Interviewer: The target is a BTB domain-containing protein from Heteroconchia: MSRYHLSTEKVVKLNVGGTFYSSTKETLTKVHGSYIWRIFTGDAPCPRDERGSYFIDRDGPIFRHILNYLRSDRLSVPYGFREFDLLKVEADYYGLPALVQEIEVILVSFKRKRRRRPNSNRKKTSQSVNELHRVHERDGDLYISDEDSDWFYD

The starting minibinder is: SEEEMRRELREREEEFRRNMALLNRQLANLLQILKNQYQKVARRARRRGGPSRRARRYLAEIREAMRVTVRKEAEYKAEARRIHQRERRKILA

Designer: All structures and effects on binding here are computed predictions, not measurements.

Interviewer: In the binder's second helix, I83 rests against target H32 and W37. What does I to L at position 83 do?

Designer: The design ranks worse than the parent, meaning the best design so far, so the mutation is dropped. Leucine keeps H32 but loses W37, suggesting that isoleucine's branching helps it reach both rings.

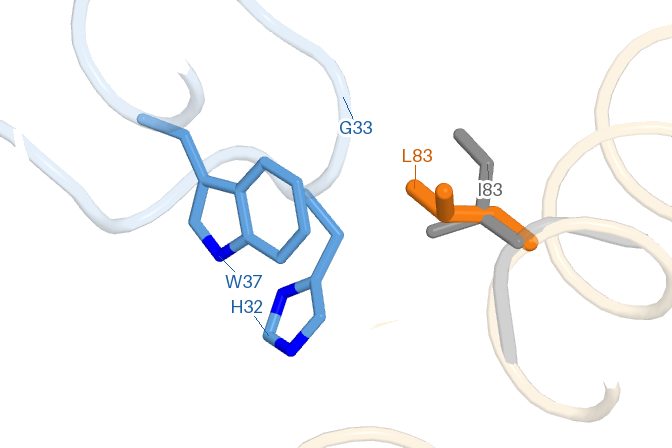
I to L at position 83, with the old side chain gray, the new one orange, and target H32, G33 and W37 blue. The close-ups each come from a single predicted structure, whose polar contacts are dashed; the description keeps to bonds found in a majority of the models.

Interviewer: Binder Q26, in the first helix, hydrogen-bonds to target Y69 and the backbone of D73. What about Q to V at position 26?

Designer: Predicted affinity is far lower. Valine touches target A98, but its side chain cannot make either hydrogen bond, which probably explains much of the drop.

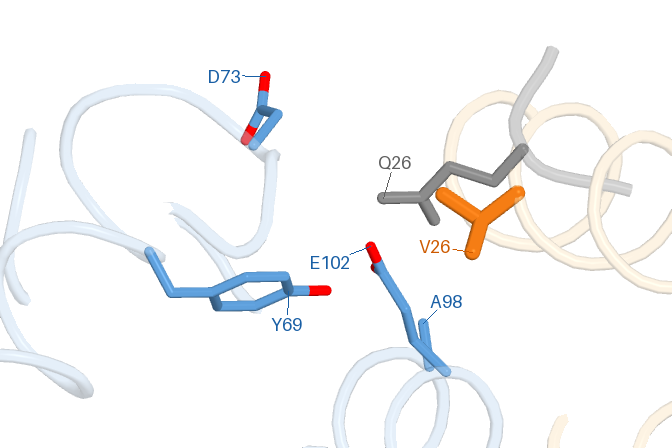
Q to V at position 26, with target Y69, D73, A98 and E102.

Interviewer: Binder K40 lies against target I144 and hydrogen-bonds to its backbone. How does K to T at position 40 fare?

Designer: It ranks worse. Threonine makes no steady contact, perhaps because it is too short. The pose shifts, and binder Q37 loses target S109.

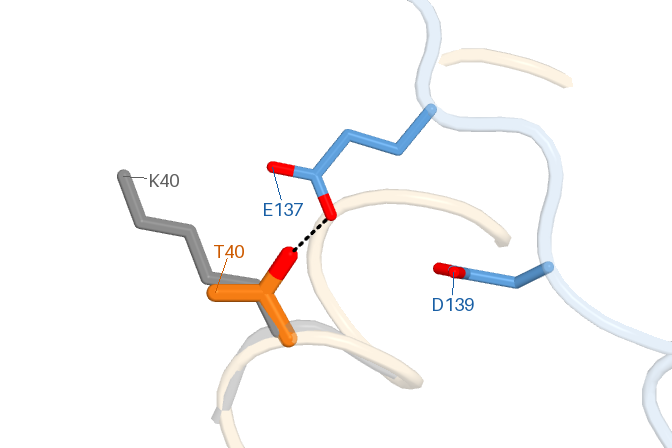
K to T at position 40, with the parent overlaid on the new pose near target E137 and D139.

Interviewer: And E to W at position 87, where the binder's glutamate leans on target W37?

Designer: Predicted affinity is lower. Tryptophan still meets W37, but the binder shifts and its E15 loses target H32. The bulky ring may be hard to accommodate.

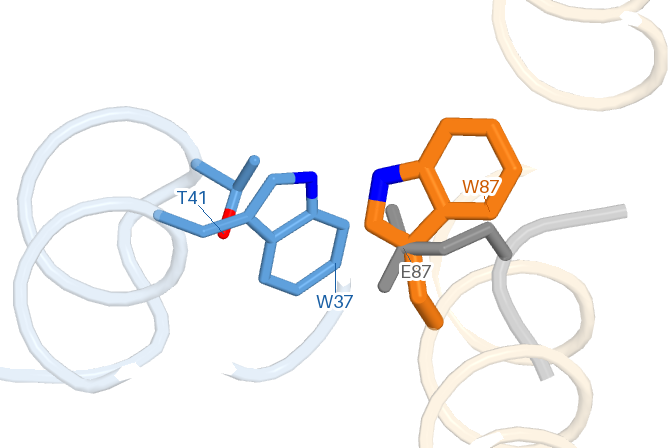
E to W at position 87, with target W37 and T41.

Interviewer: At that same contact, what about E to A at position 87?

Designer: That also ranks worse. Alanine loses target W37 and the pose moves. Glutamate seems to offer enough reach without tryptophan's bulk.

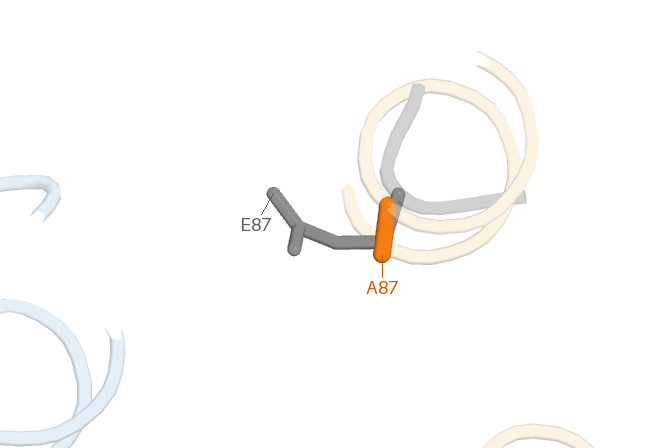
E to A at position 87, with the parent overlaid on the new pose.

Interviewer: Q to L at position 26 replaces the glutamine bonded to target Y69 and D73. What happens?

Designer: The design ranks worse. In a shifted pose, leucine touches target A98 and E102. As with valine, nonpolar contact apparently cannot replace the hydrogen bonds.

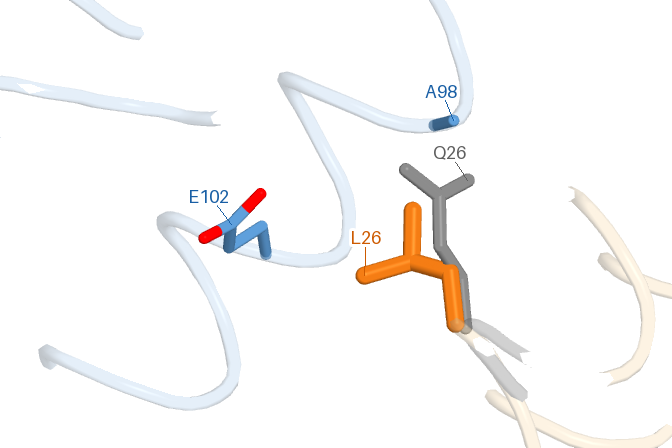
Q to L at position 26, with the parent overlaid on the new pose near target A98 and E102.

Interviewer: Binder L34 sits against target V105. How about L to I at position 34?

Designer: Predicted affinity comes out lower. Isoleucine keeps V105, but the pose shifts, and binder I33 loses V105 while E61 loses its salt bridge. Branching nearer the backbone may disturb the fit.

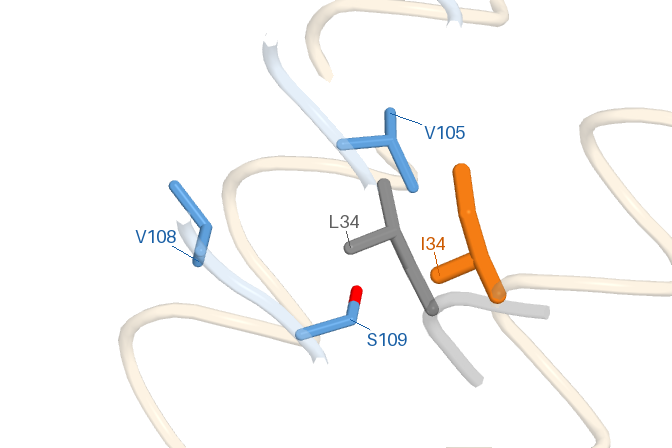
L to I at position 34, with target V105, V108 and S109.

Interviewer: Binder L30 nestles among target Q101, E102 and V105. What comes of L to F at position 30?

Designer: It ranks far worse, and the binder cannot be placed reliably. The ring may be too large, though there are no dependable contacts to confirm that.

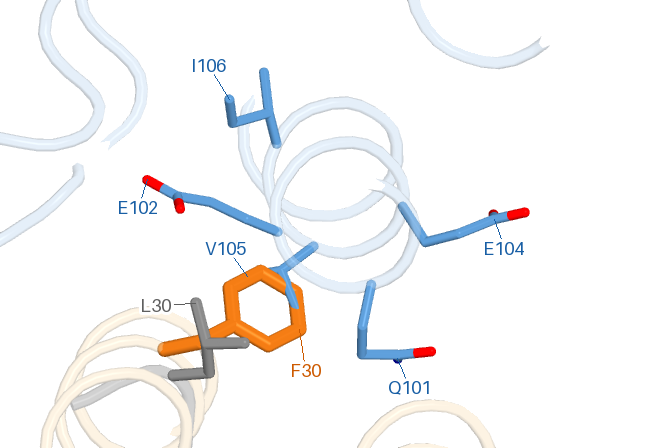
L to F at position 30, overlaid on the parent's pose near target Q101, E102 and V105.

Interviewer: Binder Q37 touches target S109 and I144, hydrogen-bonding to the S109 backbone. What does Q to Y at position 37 give?

Designer: Much lower predicted affinity. Tyrosine only grazes target S109, Y143 and I144. The backbone bond is gone, probably because the ring cannot match the flexible amide's geometry.

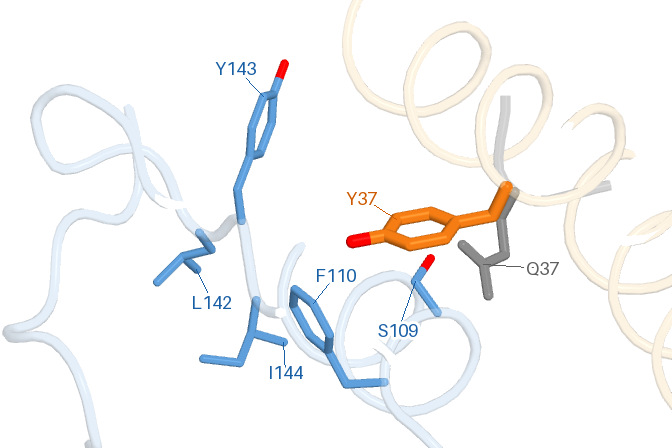
Q to Y at position 37, with target S109, Y143 and I144.

Interviewer: Binder E61 forms a salt bridge with target K111. And E to H at position 61?

Designer: This design ranks worse. Histidine merely brushes target V108. Being mostly uncharged, it is presumably a poorer partner for the lysine.

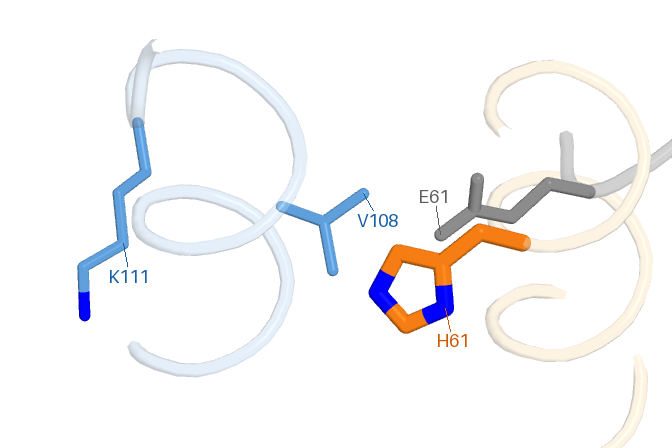
E to H at position 61, with target V108 and K111.

Interviewer: Binder T69 hydrogen-bonds to target Q101. How does T to S at position 69 compare?

Designer: It ranks far worse, with no trustworthy pose to explain why. Serine retains a hydroxyl, so threonine's methyl group may help with packing or with orienting that bond.

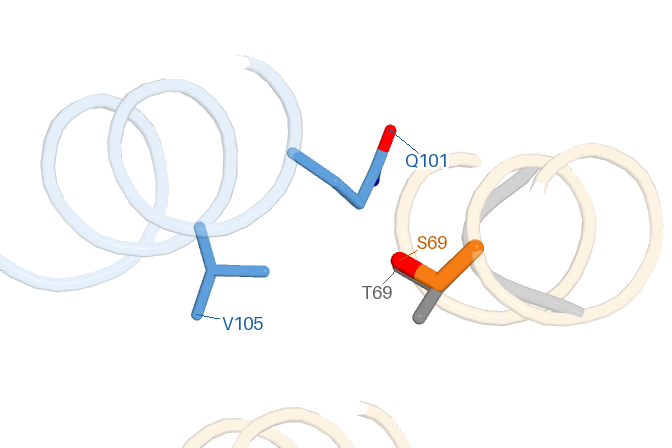
T to S at position 69, overlaid on the parent's pose near target Q101 and V105.

Interviewer: Binder A65 contacts target V108. What about A to D at position 65?

Designer: Predicted affinity is far lower, and the binder's placement becomes uncertain. A larger, charged group pressed against valine would likely shed water without gaining a polar partner.

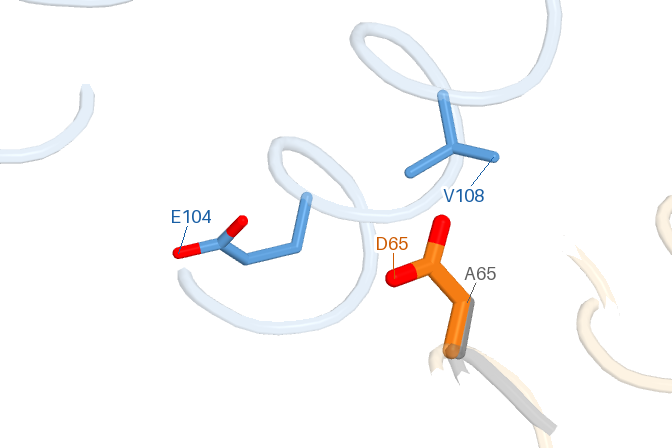
A to D at position 65, overlaid on the parent's pose near target E104 and V108.

Interviewer: Binder Y58 hydrogen-bonds to the target backbone at V108 and S109, and lies against V108, K111 and F152. What follows from Y to E at position 58?

Designer: The design ranks much worse. It adopts a different pose, with glutamate only skimming target R112. Both ring and hydroxyl may matter, but this mutation cannot separate them.

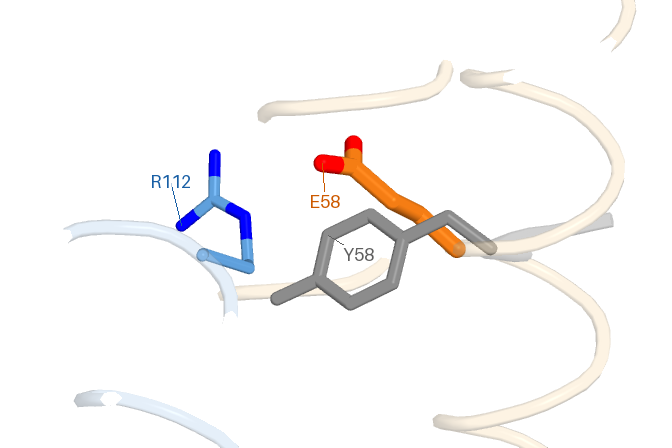
Y to E at position 58, with the parent overlaid on the new pose near target R112.

Interviewer: K to Q at position 40 replaces the lysine that reaches target I144. Where does that land?

Designer: Far lower in predicted affinity. Like threonine, glutamine finds no lasting contact, the pose shifts, and binder Q37 loses its backbone bond. Lysine's length or charge may be what both lack.

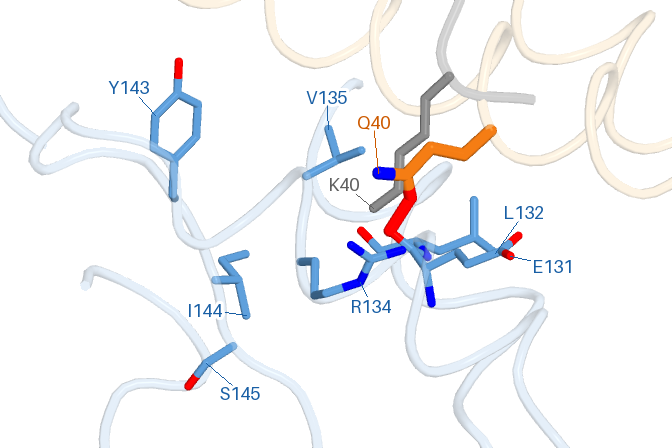
K to Q at position 40, with target residues including Y143, I144 and S145.

Interviewer: Binder Y76 rests on target P97. What does Y to F at position 76 do?

Designer: It ranks better and becomes the parent. The pose shifts, and phenylalanine touches target A98 and Q101 as well as P97. Without the hydroxyl, the ring can probably settle closer against this helix.

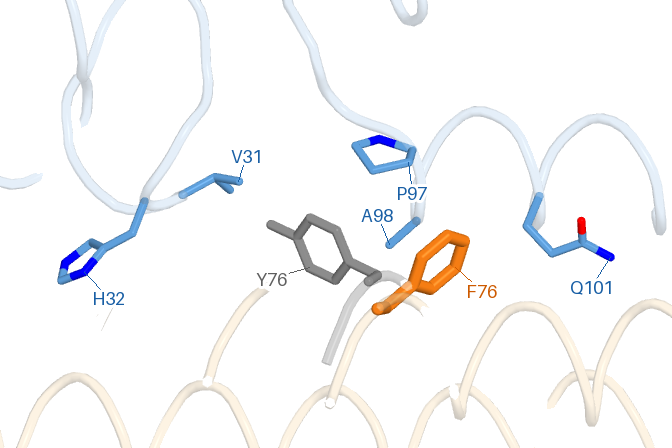
Y to F at position 76, with target residues including P97, A98 and Q101.

Interviewer: Binder E73 has no steady target contact. With F76 in place, what about E to F at position 73?

Designer: Predicted affinity is higher, so this mutation is kept too. Phenylalanine lies against target A98 and Q101, while the pose shifts and binder K72 loses Q101. The ring plausibly extends the nonpolar patch formed by F76, one helical turn away.

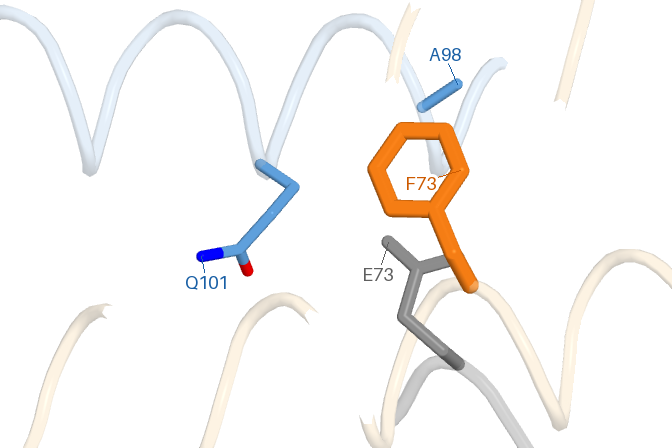
E to F at position 73, with target A98 and Q101.

Interviewer: Which design is best overall?

Designer: The one carrying F73 and F76, which ranks far better than the start and has a confidently predicted interface: SEEEMRRELREREEEFRRNMALLNRQLANLLQILKNQYQKVARRARRRGGPSRRARRYLAEIREAMRVTVRKFAEFKAEARRIHQRERRKILA

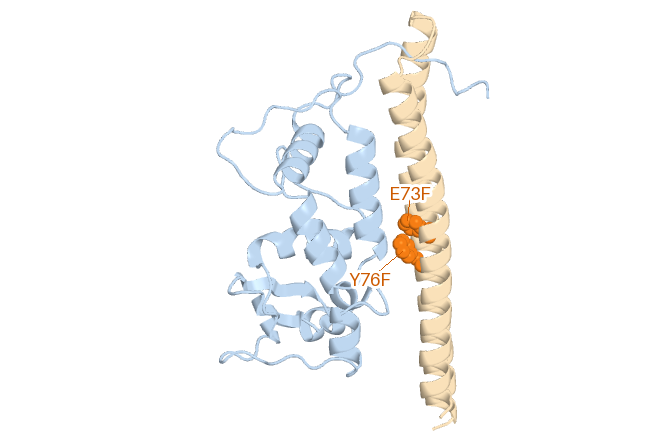
The final complex, with the target pale blue, the binder pale orange, and binder F73 and F76 as orange spheres.

Interviewer: So what does this target want from a binder?

Designer: The predictions favor closely fitted nonpolar side chains along the target surface from P97 to V108. On the binder, that means phenylalanine at 73 and 76, leucine at 30 and 34, and a small alanine at 65. Isoleucine at 83 and glutamate at 87 cover target W37, although E87 ends up near the like charge of target D43.

They also favor specific polar partners: glutamine at 26 for target Y69 and D73, glutamine at 37 and tyrosine at 58 for the target backbone around S109, threonine at 69 for target Q101, and glutamate at 61 for target K111. Lysine is preferred at 40, though its contact does not persist in the final pose.

They disfavor an aromatic ring at 30 or 37, negative charge at 58 or 65, and trading the hydrogen bonds at 26 for nonpolar contact. Even conservative mutations call for care, since moving a branch at 34 or 83, or removing a methyl group at 69, lowers predicted affinity.